Shaping an antibody against a Streptomyces PRC-barrel protein

The target, a PRC-barrel domain protein from Streptomyces, possibly one domain of it: MITAEDIGCQVEDQEGRVGILRAVIRDYEDPAEAPGERRKRPTAFLRAEGGGTEWLVPPEHVRRAP

The starting antibody Fv: VH: QVQLVQSGAEVKKPGSSVKVSCKASGGSSRVNRFSWVRQAPGQGLEWMGWINIKLGTTNYAQKFQGRVIITADESSNTAYMELNSLKSEDTAVYYCAKAVIDSSSGGSGRGLPSTYIWGQGTMVTVSS VL: DIVLTQTPLSLPVSLGDQASISCRSSQSLLDSYGENNLHWYLQKPGQSPKLLIYKASNRASGVPDRFSGSGSGTDFTLKISRVEAEDLGVYFCSQTSFNFTMTFGAGTKLELK

Predicted starting complex, target first:
């Protein structure tokens, strides 16, 4: 599985999207969730090489691209 | 929206190979994966493998490892599936499939996969 | 390797009946986000499979509300509250998230008595 050593590397998520691994945060609370429903959970942050919005996925659904 | 168009039906002899194409057109998607699934007459769906066309990486189902070669041409948005050493039990409809993530599911990355789009299928008949 | 086991393999019904189809996974399909990565498809004769339910309980666009999915972890159920003729065909459960593989159940044929 991916680790902090993979930050900055190209990665693929479970849907086949390709991006750069920006961060892996073990206890991330997503501010887009409703205040009473926020949970701490491991989160991988991906961003396309050409820029754009990051997307968040469970780290277990991400792997390093070759 | 995204459409998957596959090459036409084929009749093959045992021991030969077949190569089926799947071209994606229309719409846009950040999903780079093409999956290949087959279905023998009266049988269930069998996943064969997939390719990420941006990375060129593949995963094969264990049953097909060593017999299937999945390739792609990113510039034409086309995936190919080649199955070697054909036997009569390889007679099946071969489908390509691709996940489509609409804008609501791809924004902040918290969305769910929306749907899978399937090609029309390619009948491959293996007979003497 | 993930195995999906569907029961029953054949489900004879009368129109208007309720129908219930089970899918059991050899490992949990619940991810760290609390999402169950199990999907349901319907395949009518001569057609490609069509997505009905994704992530255990979410209906795909255009799917009537008589279809519902439930379950978590390893045990999942698809229910049809009132079977119509257009619902006849083979139902498959599927996963596409774990081990970077795609897995299908053997299918459940929904057919008239």
């Amino acid at each position: 599985m991916i680790t902090a050593e993979d930050i900055g590397c190209q990665v693929e998520d479970q849907e086949g999207r390709v991006g750069i691994l920006r961060a892996v945060i073990r206890d991330y609370e997503d501010p887009a969730e409703a205040p009473g429903e926020r949970r701490k959970r491991p989160t991988a942050f991906l961003r396309a090489e050409g820029g754009g919005t990051e997307w968040l996925v469970p780290p277990e659904h991400v792997r390093r691209a070759p | 929206q995204v459409q998957l168009v596959q090459s036409g039906a084929e009749v093959k002899k045992p021991g030969s190979s077949v190569k089926v194409s799947c071209k994606a057109s229309g719409g846009s998607s950040r999903v780079n994966r093409f999956s290949w699934v087959r279905q023998a007459p009266g049988q269930g769906l069998e996943w064969m493998g997939w390719i990420n066309i941006k990375l060129g990486t593949t995963n094969y189902a264990q049953k097909f490892q060593g017999r299937v070669i999945i390739t792609a041409d990113e510039s034409s948005n086309t995936a190919y599936m080649e199955l070697n050493s054909l036997k009569s039990e390889d007679t099946a409809v071969y489908y390509c499939a691709k996940a489509v993530i609409d804008s609501s599911s791809g924004g902040s990355g918290r969305g769910l996969p929306s749907t899978y789009i399937w090609g029309q299928g390619t009948m491959v008949t293996v007979s003497s | 390797d993930i195995v999906l086991t569907q029961t029953p393999l054949s489900l004879p019904v009368s129109l208007g009946d309720q129908a219930s189809i089970s899918c059991r996974s050899s490992q949990s399909l619940l991810d760290s986000y609390g999402e169950n990565n199990l999907h349901w498809y319907l395949q009518k004769p001569g057609q490609s499979p069509k997505l009905l339910i994704y992530k255990a309980s979410n209906r795909a666009s255009g799917v009537p509300d008589r279809f519902s999915g439930s379950g978590s972890g390893t045990d999942f159920t698809l229910k049809i509250s009132r079977v119509e003729a257009e619902d006849l065909g083979v139902y498959f459960c599927s996963q596409t998230s774990f081990n970077f593989t795609m897995t299908f159940g053997a299918g459940t044929k929904l057919e008239l008595k």

The site spans a target hairpin around Glu12 to Val18, the stretch from Trp55 to Pro66, and the neighborhood of Arg41. Antibody residues carry H: for heavy chain or L: for light, and unprefixed residues are the target's. Numbering is sequential along each chain. All structures and outcomes are computed, and none has experimental confirmation. Each round is compared with the current lead, initially the starting design.

What is the expected effect of H:asparagine 52 to histidine with H:glycine 107 to alanine? H:Asn52, in CDR-H2, hydrogen-bonds to Glu12 and the Gly16 backbone, while H:Gly107 grazes Thr53 and Glu54. Predicted binding falls sharply. The variant cannot be placed reliably; a bulkier ring may not fit where the small amide bridges the hairpin.

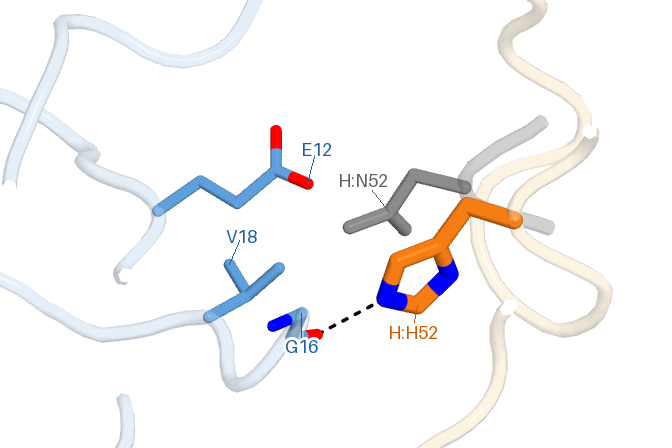
H:Asn52 to histidine near Glu12, Gly16 and Val18, with the old side chain gray, the new one orange and target residues blue. In every panel, a dashed line is a polar contact in that particular model; the text follows the consensus of the predictions, so the two can differ.

Can we order L:tyrosine 33 to phenylalanine without losing binding? This CDR-L1 ring lies against Arg41, Thr43, Val57 and Pro58, and hydrogen-bonds to Thr43. Yes, predicted binding improves, and this becomes the current lead. Phenylalanine keeps the ring contacts and adds Leu56, suggesting that this patch values nonpolar surface above the hydroxyl's bond.

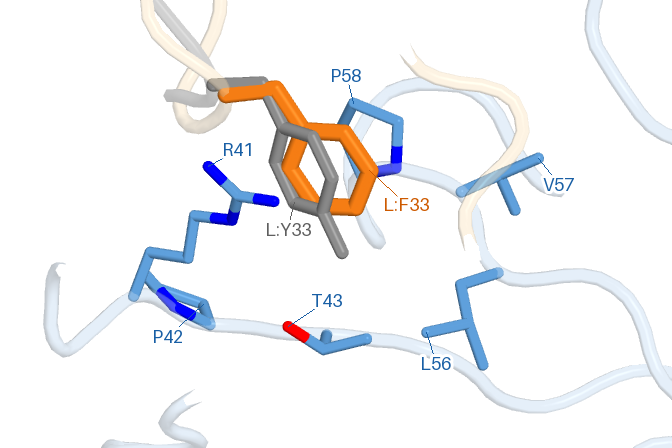
L:Tyr33 to phenylalanine among Arg41, Thr43, Leu56 and Pro58.

Do H:asparagine 52 to glutamine, H:leucine 55 to glutamate, H:arginine 110 to tyrosine and L:threonine 96 to asparagine undermine the current lead? H:Asn52 bridges the hairpin, H:Leu55 covers Glu12 and Val18, H:Arg110 pairs with Asp30 and Glu33, and L:Thr96 skims Gln14. Yes, the predicted loss is large. No dependable complex emerges, but lost salt bridges and a new acid beside Glu12 are among the plausible causes.

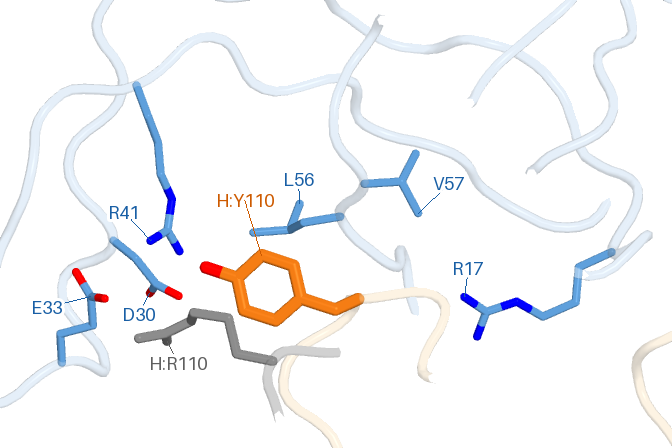
H:Arg110 to tyrosine, overlaid on the earlier pose, near Asp30, Glu33 and Arg41.

Say we introduce H:leucine 55 to isoleucine, H:alanine 99 to proline, L:glycine 34 to asparagine and L:serine 97 to asparagine: gain, loss or no change? H:Leu55 touches Gln10, Glu12, Val18 and Ala65; the others only brush Glu15, Arg39, and Gln14 and His61, respectively. A predicted gain, and all four are carried forward. L:Asn97, in CDR-L3, now hydrogen-bonds to His61, and H:Thr57 to Glu12. These bonds may explain it, though no replacement is isolated.

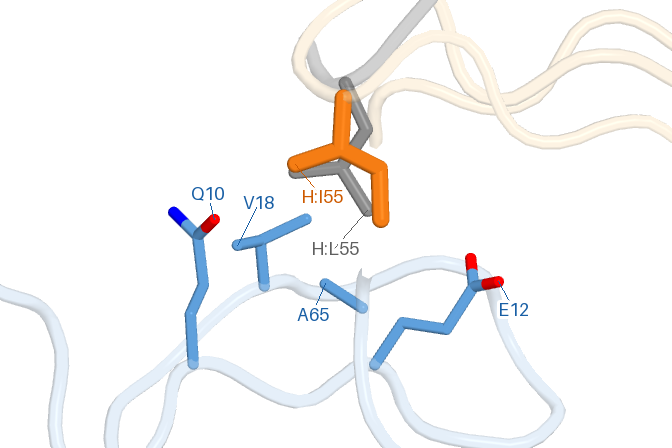
H:Leu55 to isoleucine beside Gln10, Glu12, Val18 and Ala65.

Could H:arginine 30 to asparagine, H:glycine 106 to serine, H:arginine 110 to glycine and L:phenylalanine 33 to tyrosine weaken the interaction? H:Arg30 grazes Arg17 and Trp55, H:Gly106 has no lasting contact, H:Arg110 pairs with Asp30, and L:Phe33 covers the Leu56 patch. Yes, the modelled interaction weakens. The salt bridge disappears, and tyrosine regains its Thr43 bond while leaving Leu56 and Val57, consistent with the earlier preference for phenylalanine.

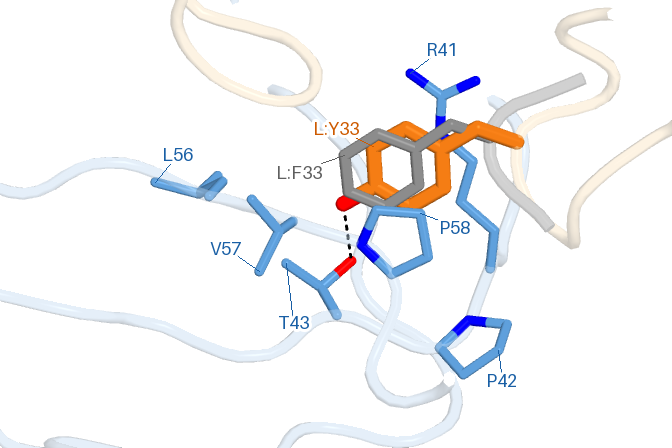
L:Phe33 to tyrosine among Arg41, Thr43, Leu56 and Val57.

What should we expect from H:glycine 109 to isoleucine with L:serine 32 to phenylalanine? H:Gly109, in CDR-H3, bonds backbone to backbone with Leu56, and L:Ser32 hydrogen-bonds to Glu60. Binding is expected to diminish greatly. Phenylalanine reaches Met1, Pro58 and Pro59 but forfeits the side-chain bond, and isoleucine loses the backbone pairing. Added bulk apparently cannot make up for these bonds.

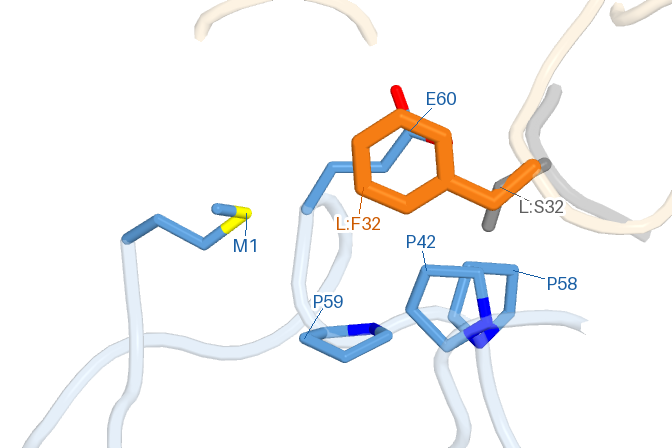
L:Ser32 to phenylalanine near Met1, Pro42, Pro58 and Glu60.

Is binding safe with H:arginine 110 to tyrosine and L:asparagine 97 to leucine? The arginine pairs with Asp30, though close to the like-charged Arg41, and the asparagine bonds to His61. No, predicted binding drops. Tyrosine rests against Tyr28, Asp30, Arg41 and Leu56, while leucine hardly reaches His61. Both give up polar interactions, and either could be responsible.

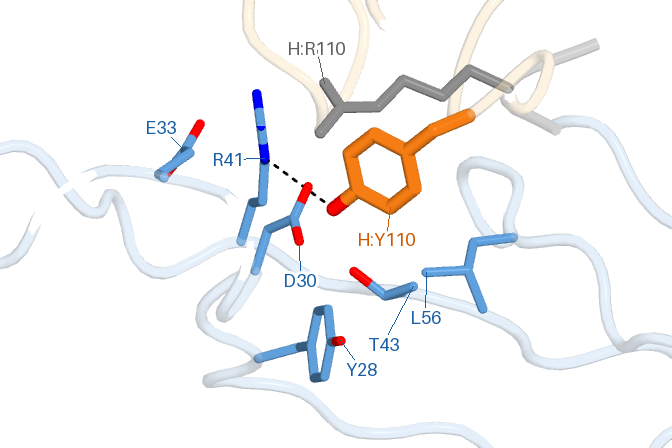
H:Arg110 to tyrosine beside Tyr28, Asp30, Arg41 and Leu56.

Do H:arginine 33 to threonine, H:arginine 110 to methionine and L:aspartate 31 to glutamate undercut the current lead? H:Arg33, in CDR-H1, bonds to the Gln14 backbone, H:Arg110 pairs with Asp30, and L:Asp31 touches Pro58 and His61. Yes, predicted binding suffers badly. The complex is too uncertain to read, but removing two positive charges facing acidic parts of the target is a reasonable suspect.

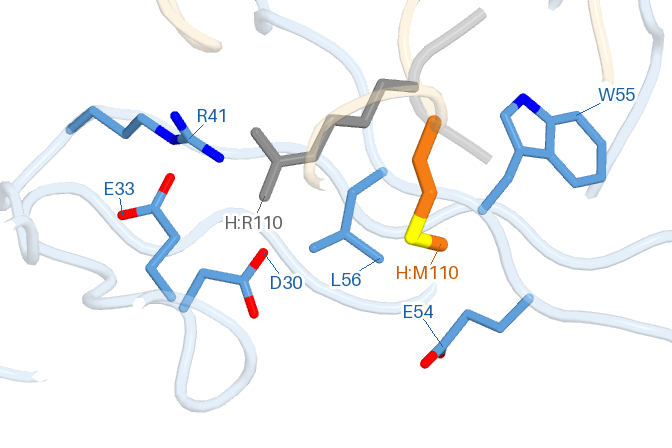
H:Arg110 to methionine, overlaid on the earlier pose, near Asp30, Arg41 and Leu56.

Suppose we make H:asparagine 52 to arginine and L:phenylalanine 100 to tyrosine: which way does binding go? H:Asn52 links Glu12 and Gly16, while L:Phe100 nestles against Gln14, His61, Val62 and Arg63. A large predicted loss, with no trustworthy placement. Arginine could pair with Glu12 in principle but may be too long here, and the added hydroxyl could also crowd its site.

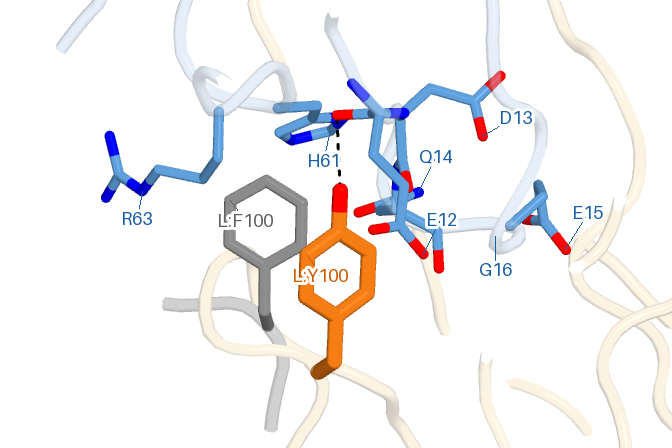
L:Phe100 to tyrosine near Glu12, Gln14, His61 and Arg63.

Might L:phenylalanine 33 to tryptophan with L:asparagine 37 to tyrosine loosen the complex? L:Phe33 covers Arg41, Thr43 and Leu56 to Pro58, while L:Asn37 just reaches His61. Unlikely; it is predicted to strengthen, and both join the current lead. Tryptophan keeps those contacts and bonds to the Pro42 backbone, with its own backbone engaging Arg39. Its broad ring and NH donor plausibly suit the patch, although L:Tyr37, still marginal at His61, may contribute.

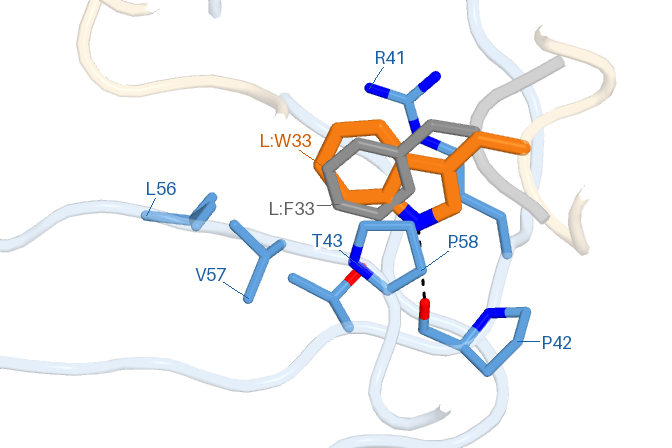
L:Phe33 to tryptophan among Arg41, Pro42, Leu56 and Pro58.

What is the expected effect of H:asparagine 32 to tyrosine, H:asparagine 52 to histidine and L:asparagine 34 to arginine? Both heavy-chain asparagines bond to the Gly16 backbone, H:Asn52 also holds Glu12, and L:Asn34 skims Arg39. Binding is expected to fall steeply. Both rings settle against Val18 without the hydrogen bonds, and H:Lys54 and H:Ile55 lose their contact there. Bulk seems to disrupt the fit along the hairpin.

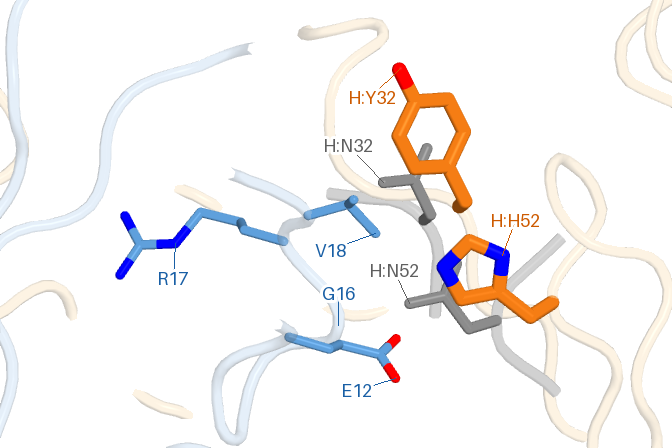
H:Asn52 to histidine and H:Asn32 to tyrosine near Glu12, Gly16 and Val18.

Can we order H:isoleucine 55 to tryptophan, H:glycine 106 to phenylalanine, H:glycine 111 to aspartate and L:tyrosine 37 to phenylalanine without cost? H:Ile55 touches Glu12 and Val18, H:Gly111 bonds through its backbone to Arg17 and Leu56, H:Gly106 grazes Arg17, and L:Tyr37 grazes His61. No, modelled binding declines. The new rings all add contact, but H:Asp111 lets go of the target, and the bonds from H:Asn52 to Gly16 and H:Thr57 to Glu12 vanish. Those losses probably outweigh the extra surface.

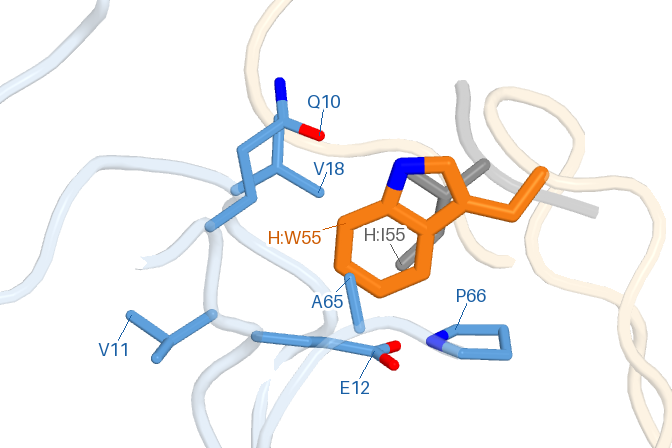
H:Ile55 to tryptophan beside Val11, Glu12, Val18 and Pro66.

Do L:aspartate 31 to glutamate and L:threonine 101 to tyrosine undermine the current lead? L:Asp31 bonds to His61 near the like-charged Glu60, and L:Thr101 makes no stable contact. Yes, predicted binding is weaker. Glutamate loses the bond while staying near Glu60, so the longer acid may keep the repulsion without the benefit. L:Tyr101 finds no partner.

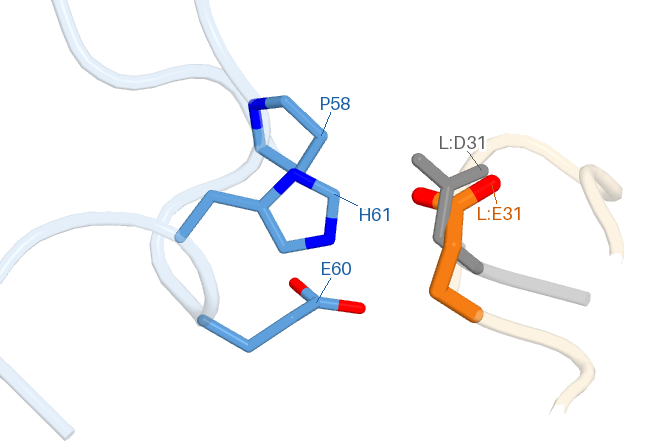
L:Asp31 to glutamate near Pro58, Glu60 and His61.

Say we introduce H:isoleucine 101 to tyrosine, L:asparagine 97 to serine, L:phenylalanine 98 to tyrosine and L:phenylalanine 100 to glycine: gain, loss or no change? H:Ile101 brushes Arg17, L:Asn97 bonds to Gln14 and His61, L:Phe98 brushes Gln14, and L:Phe100 sits between Gln14 and Arg63. A predicted loss. H:Tyr101 bonds to Arg17 and L:Tyr98 meets Glu60 and His61, but serine drops the His61 bond and glycine vacates the ring's site, which likely costs more.

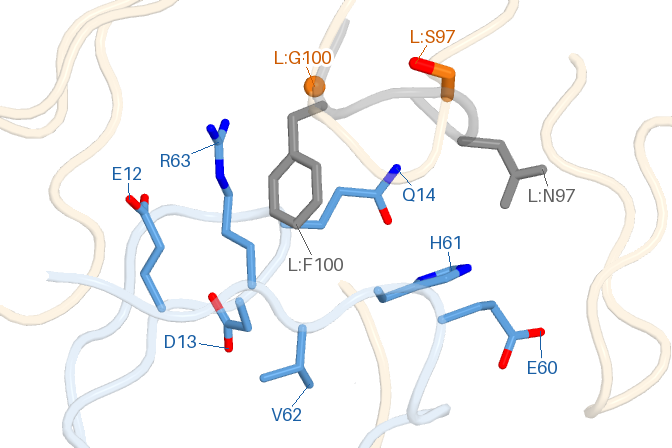
L:Phe100 to glycine and L:Asn97 to serine near Gln14, His61, Val62 and Arg63.

Could L:phenylalanine 100 to glutamine weaken the interaction? The ring contacts Gln14, His61, Val62 and Arg63. Yes, it is predicted to. Glutamine retains only a glancing contact with Arg63, and neighboring bonds to Gln14 and His61 disappear. This lone replacement suggests that the ring both fills its site and steadies CDR-L3.

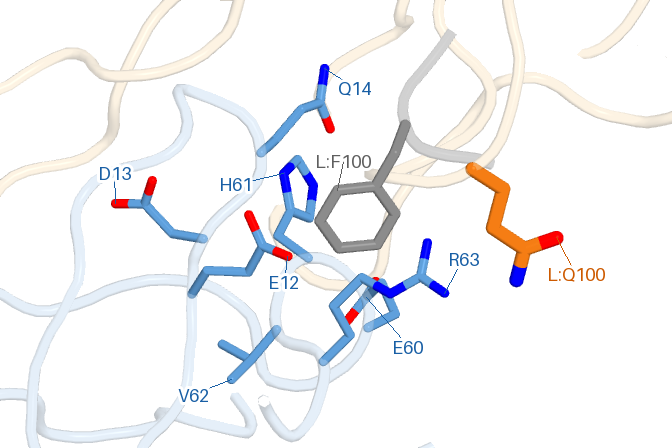
L:Phe100 to glutamine among Gln14, His61, Val62 and Arg63.

What should we expect from L:tryptophan 33 to valine? Tryptophan spans Arg41, Thr43 and Leu56 to Pro58, and bonds to Pro42. Binding is expected to diminish. Valine keeps Arg41, Pro58 and the backbone bond to Arg39 but loses the rest, and H:Arg110 parts from Asp30. Being nonpolar is apparently insufficient without a ring's reach.

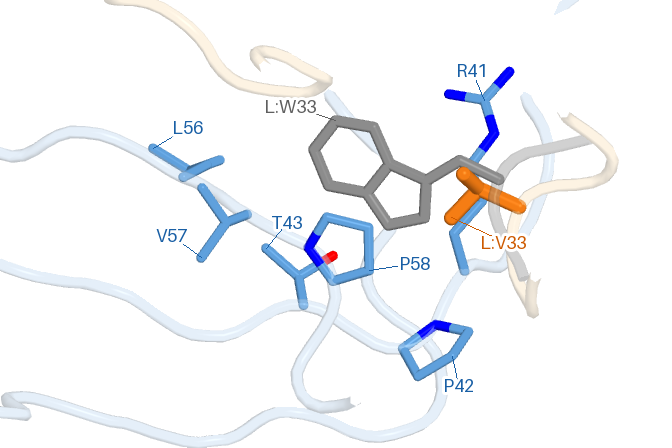
L:Trp33 to valine among Arg41, Thr43, Leu56 and Pro58.

Is binding safe with H:valine 31 to threonine and H:isoleucine 55 to leucine? The valine touches Arg17, and the isoleucine touches Glu12 and Val18. Yes, predicted binding holds steady, and the current lead stays. Both similarly sized replacements keep those contacts; leucine adds Ala65, while H:Thr57 loses its Glu12 bond. Isoleucine therefore may not have driven the earlier gain.

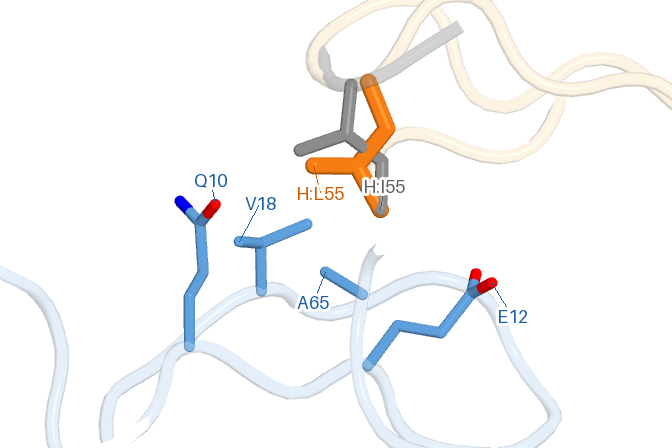
H:Ile55 to leucine beside Glu12, Val18 and Ala65.

Do H:glycine 106 to tyrosine, H:proline 113 to serine and L:asparagine 97 to tyrosine undercut the current lead? H:Gly106 skims Arg17, H:Pro113 lies against Glu15 and Arg17, and L:Asn97 bonds to Gln14 and His61. No, they build on it in the prediction, and all three are kept. H:Ser113 bonds to Glu15 through side chain and backbone, joined by the H:Ser114 backbone. Serine offers donors that proline lacks, a plausible source of the gain. L:Tyr97 trades its bonds for ring contact with His61, and H:Tyr106 has no persistent partner.

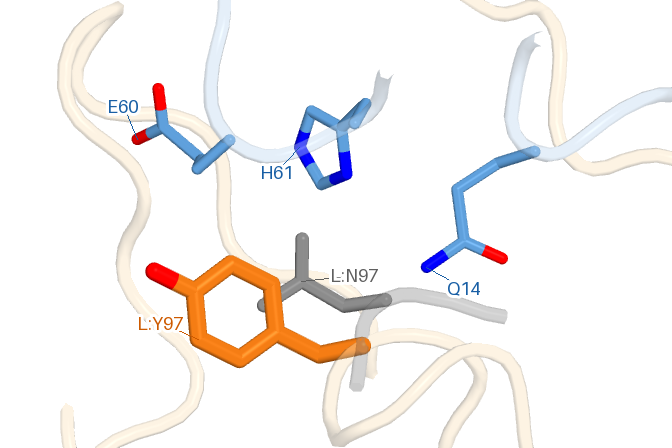
L:Asn97 to tyrosine near Gln14, Glu60 and His61.

This design is the overall best, with a confidently modelled interface and predicted binding far better than at the start. It carries H:Ile55, H:Pro99, H:Tyr106, H:Ser113, L:Trp33, L:Asn34, L:Tyr37 and L:Tyr97.

Its sequence: VH: QVQLVQSGAEVKKPGSSVKVSCKASGGSSRVNRFSWVRQAPGQGLEWMGWINIKIGTTNYAQKFQGRVIITADESSNTAYMELNSLKSEDTAVYYCAKPVIDSSSYGSGRGLSSTYIWGQGTMVTVSS VL: DIVLTQTPLSLPVSLGDQASISCRSSQSLLDSWNENYLHWYLQKPGQSPKLLIYKASNRASGVPDRFSGSGSGTDFTLKISRVEAEDLGVYFCSQTYFNFTMTFGAGTKLELK

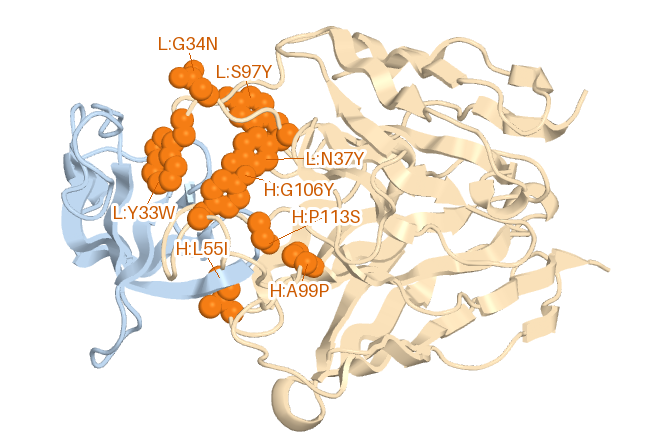
The whole final complex, with the target pale blue, the antibody pale orange and side chains that differ from the start as orange spheres.

So what does this target want? The predictions favor two aromatic anchors, each supported by a lone replacement: a broad ring at L:33 against Arg41 and Leu56 to Pro58, with tryptophan in the best design, and phenylalanine at L:100 between Gln14 and Arg63.

With less certainty, because these positions changed in groups, they favor precise polar partners. Along the hairpin these are compact asparagines at H:32 and H:52, arginine at H:33, and serine at H:113 for Glu15. Elsewhere they are H:Arg110 for Asp30, L:Ser32 for Glu60 and L:Asp31 for His61. Glycines at H:109 and H:111 appear to let CDR-H3 pair with the Leu56 backbone. Leucine or isoleucine serves at H:55, and L:97 can meet His61 with an amide or a ring.

The predictions argue against shrinking either anchor, enlarging H:Asn52, removing the charge at H:110, or adding bulk at the expense of backbone hydrogen bonds.